An antibody Fv against a Haloarcula TRAM domain-containing protein

The starting design is an antibody Fv, a pair of heavy and light variable domains, with no well-defined position on its target, a TRAM domain-containing protein from Haloarcula. All structures and changes in binding described here come from computation, not experiment.

The target sequence is: MLKQQQRSCERASVVVSPMDDDGRMELRDVEADETYEVVDYIDSELATKLRSLSAGEAVNLELLSGSESGVFGAVRIESSGPSARFQ

The starting design is: VH: DVQLQESGPSLVKPSQTLSLTCSVTGDSITSSMYSWIRKFPGNRLEYMGYVSLFGFVFYNPSLKSRISITRDTSKNQYYLDLNSVTTEDTATYYCANQFRLYWGQGTLVTVSA VL: DIVLTQSPATLSVTPGNSVSLSCRASQSVEDYLHWYQQKSHESPRLLIKYATTLESGIPSRFSGSGSGTDFTLSINSVETEDFGMYFCQQQYGNLNTFGGGTKLEIK

Computed backbone of the complex, before any changes:
Amino acid sequence: MLKQQQRSCERASVVVSPMDDDGRMELRDVEADETYEVVDYIDSELATKLRSLSAGEAVNLELLSGSESGVFGAVRIESSGPSARFQ
Amino acid sequence: DVQLQESGPSLVKPSQTLSLTCSVTGDSITSSMYSWIRKFPGNRLEYMGYVSLFGFVFYNPSLKSRISITRDTSKNQYYLDLNSVTTEDTATYYCANQFRLYWGQGTLVTVSA
Amino acid sequence: DIVLTQSPATLSVTPGNSVSLSCRASQSVEDYLHWYQQKSHESPRLLIKYATTLESGIPSRFSGSGSGTDFTLSINSVETEDFGMYFCQQQYGNLNTFGGGTKLEIK
């Protein structure tokens, strides 16, 4: 098992799978063209905001790496404007 | 199938620390966020706080100076510590999954001299 | 704190009749409102999640409606097994809160 640093990173993303009943959601990093999963949230207010997103919606997230590759905790939504759909 | 079970002492003396364990069994695909909730005599419910998979915590401000929620992922367990208890802390304590909204069986803790 | 006010406190009903239970929030909780049943000596049983979604395994005579601040749990044709306590929970804010409950009892 690799020891991962707990550093935040920012990813411009599009929702692939909306948050499910376990609180998990899948997103695609637009720049890296890779999918990743968010499984944890800094607080329930952030989880509430992210639950409202539908597949195809864009969101810019600050994320923390977990112990598993491709799996993250969300810290905040980074935005300077309204969300836009990305194809 | 996933099960939550609370365990710990049923009787605690005033001024002591109440310590409870929530054991999660059934699957490693459990939700990342678990909470503690208590039900007082008279049916009033109070949310105590949660701990996330990455270790983020939230505590009810009314309890913040006395409460600690921690976990041991190697044992698949979450813990509640409530310091300096009084008889007003007598309640049934539940652990619950924050997203799936299912609760453990509950454990009654009586605080009495 | 977001205060949830449930009414009535006690509701007496003859089996076969229909009832509605109210939960009002002191500010909008959108659809982050859940309904539970708790019988004596049992754990809370989730009935309705996110205001309107029936939990798997719950009889279809239960339904939820509302959004924002005003929420209703409806039981169509109450059965004897439905007697007990009902309470609402909001998860809109970090500090979850609960209503004071409605006791459903046989008339």

Numbering runs sequentially along each chain, and binder residues are labelled heavy or light. Each variant is made from, and compared with, the best design so far, called the parent.

The first substitution is light Tyr50 to Asp, in CDR-L2, where the unsettled pose leaves the tyrosine without identifiable partners. It is predicted to be harmful. The variant also fails to settle, so contacts offer no explanation.

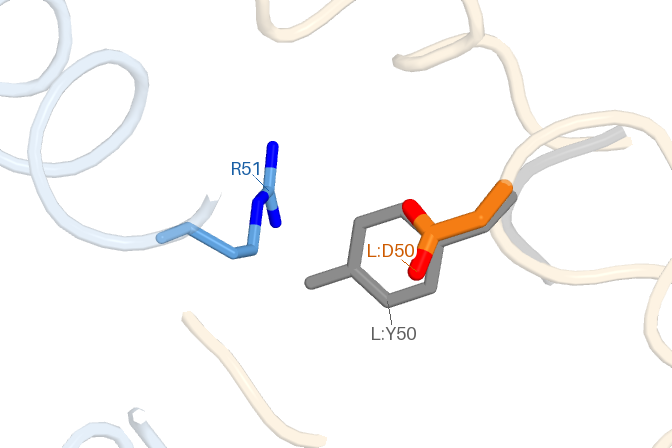
Light Tyr50 to Asp, with the old side chain gray, the new one orange and target Arg51 blue. Dashes in these pictures mark polar contacts in a single prediction; the text follows the consensus of the predictions, so the two can differ.

Heavy Tyr34 to Thr alters a CDR-H1 residue whose partners are likewise unknown. The calculation strongly favors this variant, which becomes the parent. The Fv now takes a defined position, although the threonine makes no consistent target contact. The benefit is probably indirect, with removal of the ring perhaps letting neighboring loops fit the target.

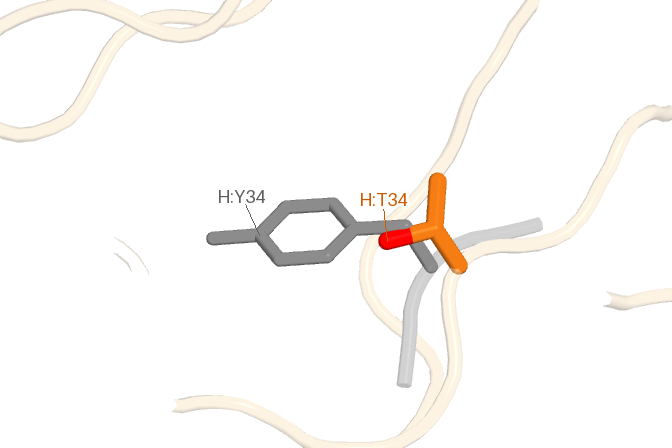
Heavy Tyr34 to Thr, with no target residue near enough to show.

Heavy Ile29 to Lys replaces a CDR-H1 side chain with no regular hold on the target. By the model, the variant is more likely to bind, and the lysine is kept. It rests against target Arg24. Both are positive, so the gain may owe more to lysine's reach than to its charge.

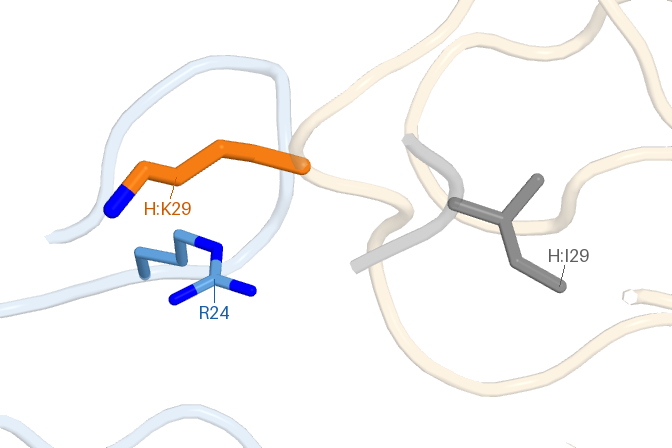
Heavy Ile29 to Lys beside target Arg24, with the old binder superimposed on the new pose.

Heavy Arg100 to Tyr, in CDR-H3, comes with light Asp31 to Trp, in CDR-L1. The arginine lies against target Asp21 and forms a salt bridge with target Asp22, while the aspartate pairs with target Arg51. The combination is predicted to be very harmful. Tyrosine hydrogen-bonds to target Asp22, and tryptophan only grazes target Ser52. Losing both salt bridges is the likely cost, though their shares cannot be separated.

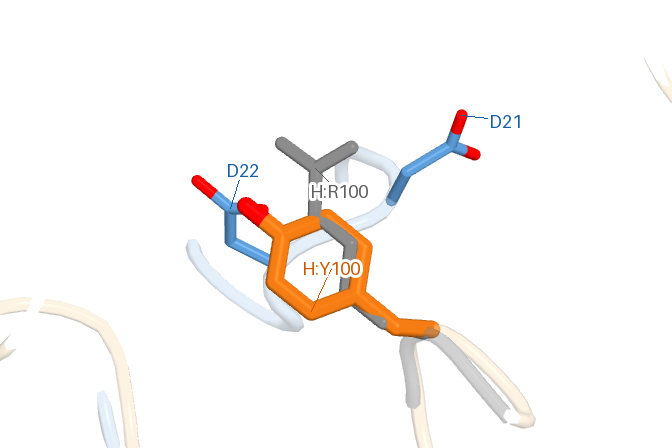
Heavy Arg100 to Tyr, with target Asp21 and Asp22.

Heavy Phe99 to Tyr adds a hydroxyl to a CDR-H3 ring nestled among target Met19, Asp22, Gly23, Tyr41 and Ala47. The calculation strongly disfavors it. The ring loses target Met19 and Ala47, and heavy Met33 and Leu53 also lose packing. This partly nonpolar site may have little room for a hydroxyl.

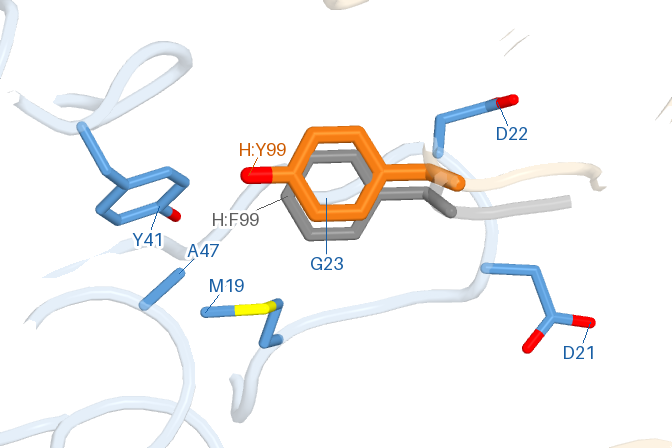
Heavy Phe99 to Tyr among target Met19, Asp21, Asp22, Gly23, Tyr41 and Ala47.

In CDR-H1, heavy Thr30 to Arg is paired with heavy Ser32 to Thr. The original threonine brushes target Arg24, and the serine touches and hydrogen-bonds to target Asp40. The pair is predicted to be helpful, and both pass into the parent. Heavy Thr32 preserves the serine's contacts, while heavy Arg30 lies against target Arg24 and makes a backbone hydrogen bond to it. These additions may outweigh the repulsion of like charges, but neither substitution can be credited alone.

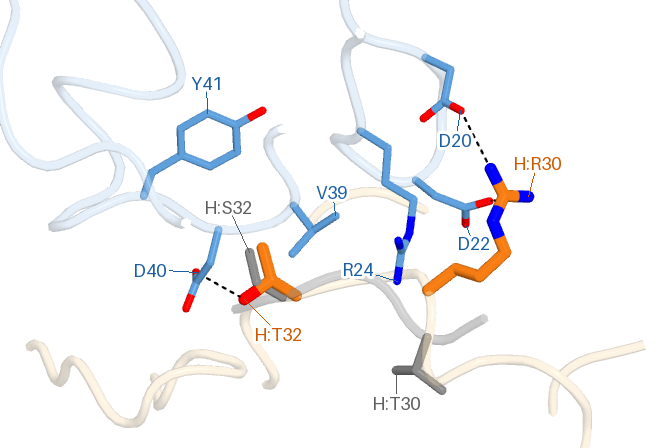
Heavy Thr30 to Arg and Ser32 to Thr, near target Asp22, Arg24 and Asp40.

Light Gln91 to Tyr changes a CDR-L3 residue that just reaches target Thr48. This variant is much less likely to bind, by the model. Tyrosine engages that residue no better, and heavy Arg30, Ser31 and Thr32 all lose contacts. The bulkier ring may shift how the whole Fv sits.

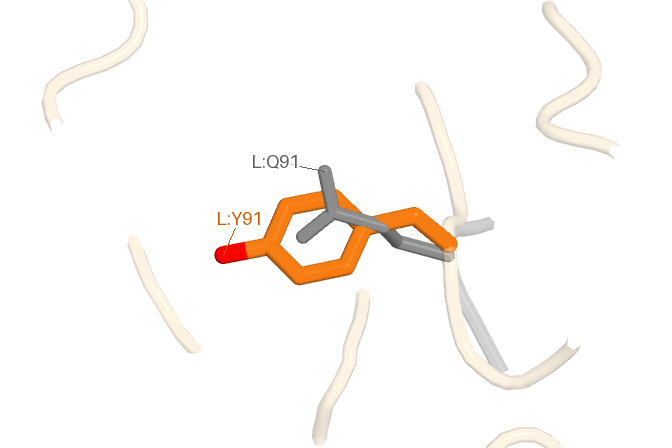
Light Gln91 to Tyr, with no target residue close enough to draw.

Heavy Phe56 to Leu replaces a CDR-H2 ring lying across target Tyr41, Ile42 and Leu64. It is strongly disfavored by the calculation. Leucine retains only target Ile42, and CDR-H1 loses hydrogen bonds. The smaller side chain apparently cannot span this hydrophobic patch.

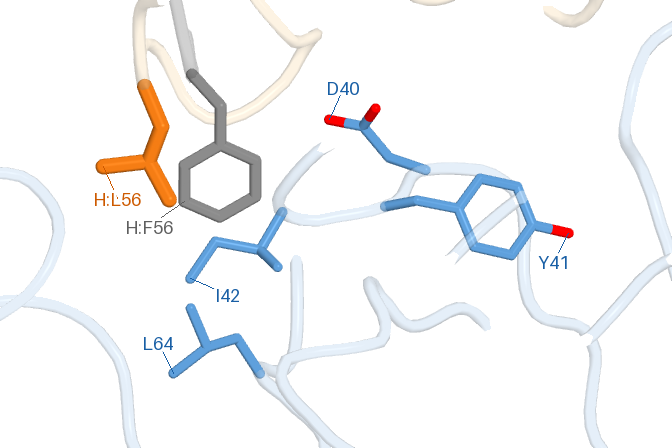
Heavy Phe56 to Leu, with target Asp40, Tyr41, Ile42 and Leu64.

Light Tyr32 to Trp enlarges a CDR-L1 residue that rests on target Thr48 and Arg51, hydrogen-bonding to the threonine's backbone and to the arginine. The predicted effect is very harmful. Tryptophan keeps the packing but neither bond, suggesting that the tyrosine hydroxyl matters more than extra aromatic surface.

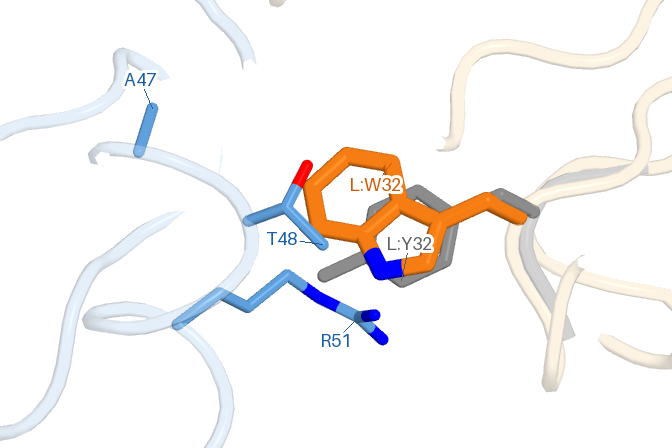
Light Tyr32 to Trp, with target Ala47, Thr48 and Arg51.

Heavy Phe99 to Tyr returns alongside light Asn94 to Gly, in CDR-L3. In this parent the phenylalanine touches target Met19, Asp22, Gly23 and Tyr41. The asparagine lies against target Asp43 and Glu45 and hydrogen-bonds to the backbone of target Ser44 and Glu45. By the model, binding becomes far less likely. Tyrosine again loses target Met19, and glycine makes only a backbone hydrogen bond to target Ser44. Since the tyrosine was disfavored alone, glycine's part is uncertain.

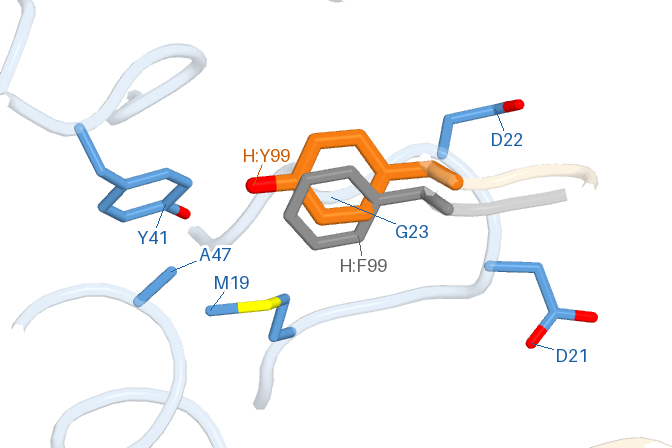
Heavy Phe99 to Tyr, shown with target Met19, Asp21, Asp22, Gly23, Tyr41 and Ala47.

Light Asn94 to Leu changes only that asparagine, with its bonds to the target backbone. The calculation disfavors it heavily. Leucine, similar in size, still meets target Asp43 and Glu45, but its side chain cannot hydrogen-bond. That probably explains the result, although CDR-H1 contacts also slip.

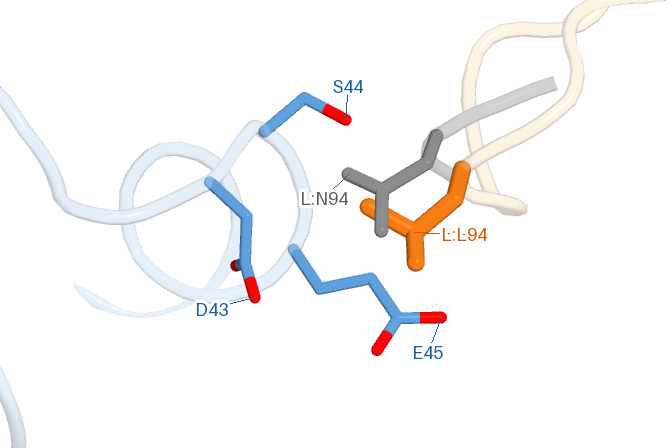
Light Asn94 to Leu, with target Asp43, Ser44 and Glu45.

Heavy Leu53 to Glu and heavy Phe56 to Tyr come together in CDR-H2. The leucine makes a backbone hydrogen bond to target Asp40, and the phenylalanine covers target Tyr41, Ile42 and Leu64. The pair is predicted to be very harmful. Those contacts survive, but heavy Ser31, Thr32 and Met33 lose some of theirs. Glutamate now presses against the like-charged target Asp40, and tyrosine brings a hydroxyl to a hydrophobic patch; either could be responsible.

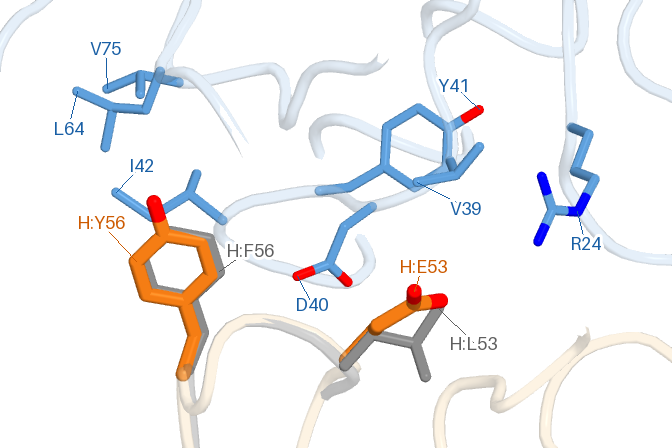
Heavy Leu53 to Glu and Phe56 to Tyr, near target Asp40, Tyr41, Ile42 and Leu64.

Heavy Ser52 to Pro, in CDR-H2, accompanies light Tyr92 to Arg, in CDR-L3. The serine hydrogen-bonds to target Asp40, and the tyrosine has a backbone hydrogen bond with target Thr48. The model makes this variant much less likely to bind. Both bonds give way to glancing contacts. Proline has no donor for the carboxylate and may distort the loop, but the arginine could also contribute.

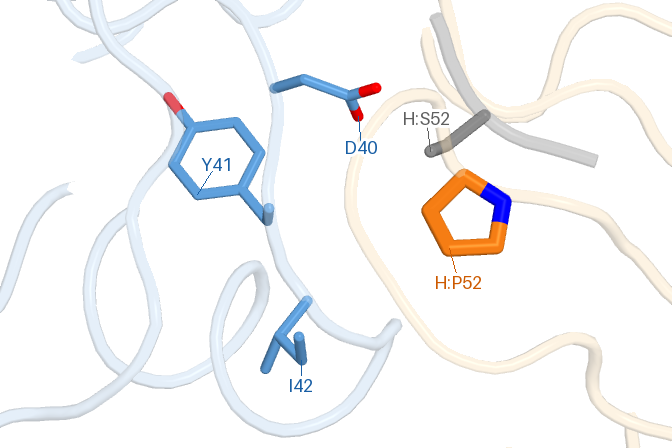
Heavy Ser52 to Pro, with target Asp40, Tyr41 and Ile42.

Heavy Arg30 to Lys and heavy Thr32 to Arg alter CDR-H1 partners of target Arg24 and Asp40, respectively. The calculation disfavors the pair. Lysine finds no lasting contact, while the new arginine leaves target Asp40 for target Val39 and Arg24. Trading hydrogen bonds for another encounter between positive charges is a plausible cause.

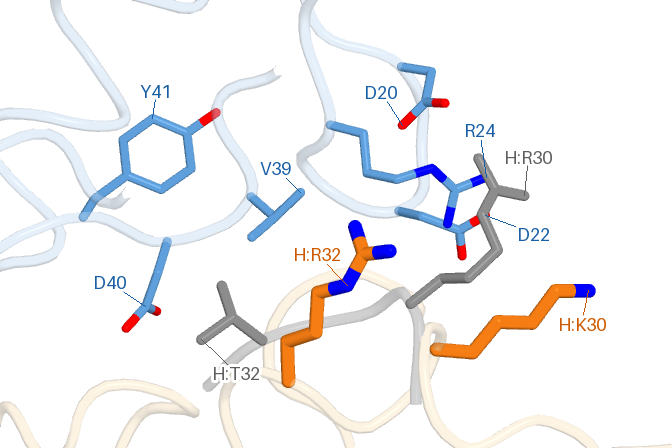
Heavy Arg30 to Lys and Thr32 to Arg, near target Arg24, Val39 and Asp40.

Light Asn94 to Tyr puts a ring in place of the amide that bonds to the backbone of target Ser44 and Glu45. It is predicted to be highly harmful. Tyrosine merely skims those residues, and heavy-chain packing is lost too. As with leucine, the missing amide seems to matter.

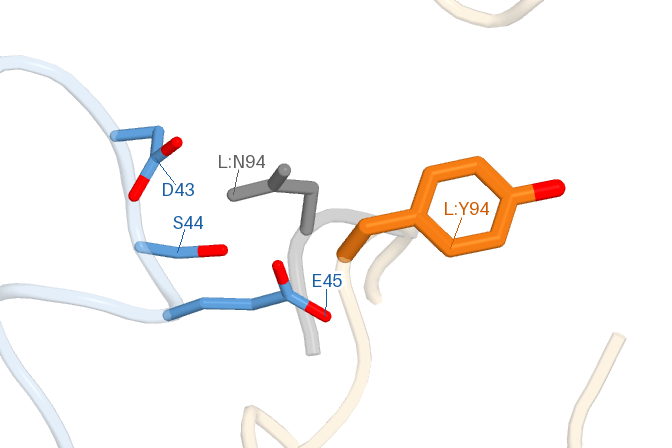
Light Asn94 to Tyr, with target Asp43, Ser44 and Glu45.

Heavy Arg30 to Thr, a reversion, is combined with heavy Ser31 to Gly. The arginine engages target Arg24, and the serine touches target Asp22. This variant is less likely to bind, by the model. Threonine meets target Asp22, glycine scarcely reaches target Arg24 and Val39, and heavy Thr32 lets go of target Asp40. A looser CDR-H1 could account for this, with either substitution contributing.

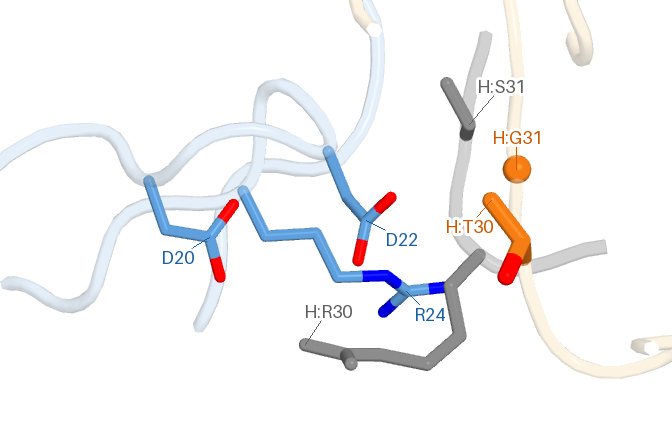
Heavy Arg30 to Thr and Ser31 to Gly, with target Asp20, Asp22 and Arg24.

The best design carries heavy Ile29 to Lys, Thr30 to Arg, Ser32 to Thr and Tyr34 to Thr, with the light chain unchanged. Its interface is confidently predicted, and the calculation strongly favors it over the start.

Its sequence is: VH: DVQLQESGPSLVKPSQTLSLTCSVTGDSKRSTMTSWIRKFPGNRLEYMGYVSLFGFVFYNPSLKSRISITRDTSKNQYYLDLNSVTTEDTATYYCANQFRLYWGQGTLVTVSA VL: DIVLTQSPATLSVTPGNSVSLSCRASQSVEDYLHWYQQKSHESPRLLIKYATTLESGIPSRFSGSGSGTDFTLSINSVETEDFGMYFCQQQYGNLNTFGGGTKLEIK

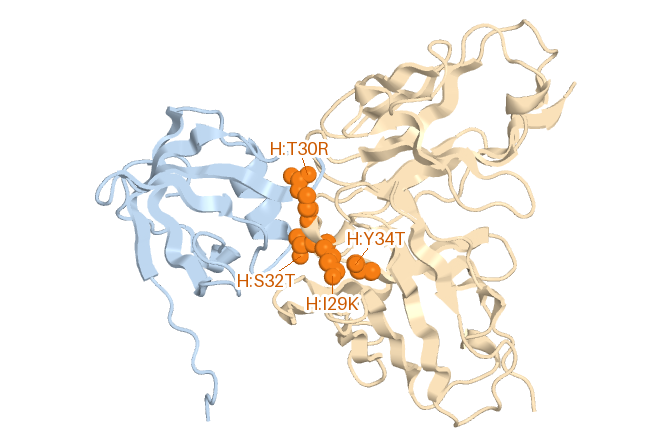
The final complex, with the target pale blue, the binder pale orange and the side chains that differ from the start as orange spheres.

Against this target, the predictions favor aromatic packing supported by specific polar contacts. Heavy positions 56 and 99 prefer phenylalanine, both meeting target Tyr41. Heavy Phe54, never varied, covers a broad surface including target Val39, Leu64 and Phe72. Small hydroxyl side chains at heavy 32 and 52 suit target Asp40, while light Tyr32 and Asn94 supply hydrogen bonds to the target's helical region. Charges are matched by heavy Arg100 at target Asp21 and Asp22, light Lys49 at target Asp21, and light Asp31 at target Arg51.

The predictions also favor threonine over tyrosine at heavy 34, and the long side chains of heavy Lys29 and probably Arg30 beside target Arg24. They argue against giving up salt bridges or hydrogen bonds for bulk, adding a hydroxyl at heavy 99, shrinking heavy 56, or placing tyrosine at light 91.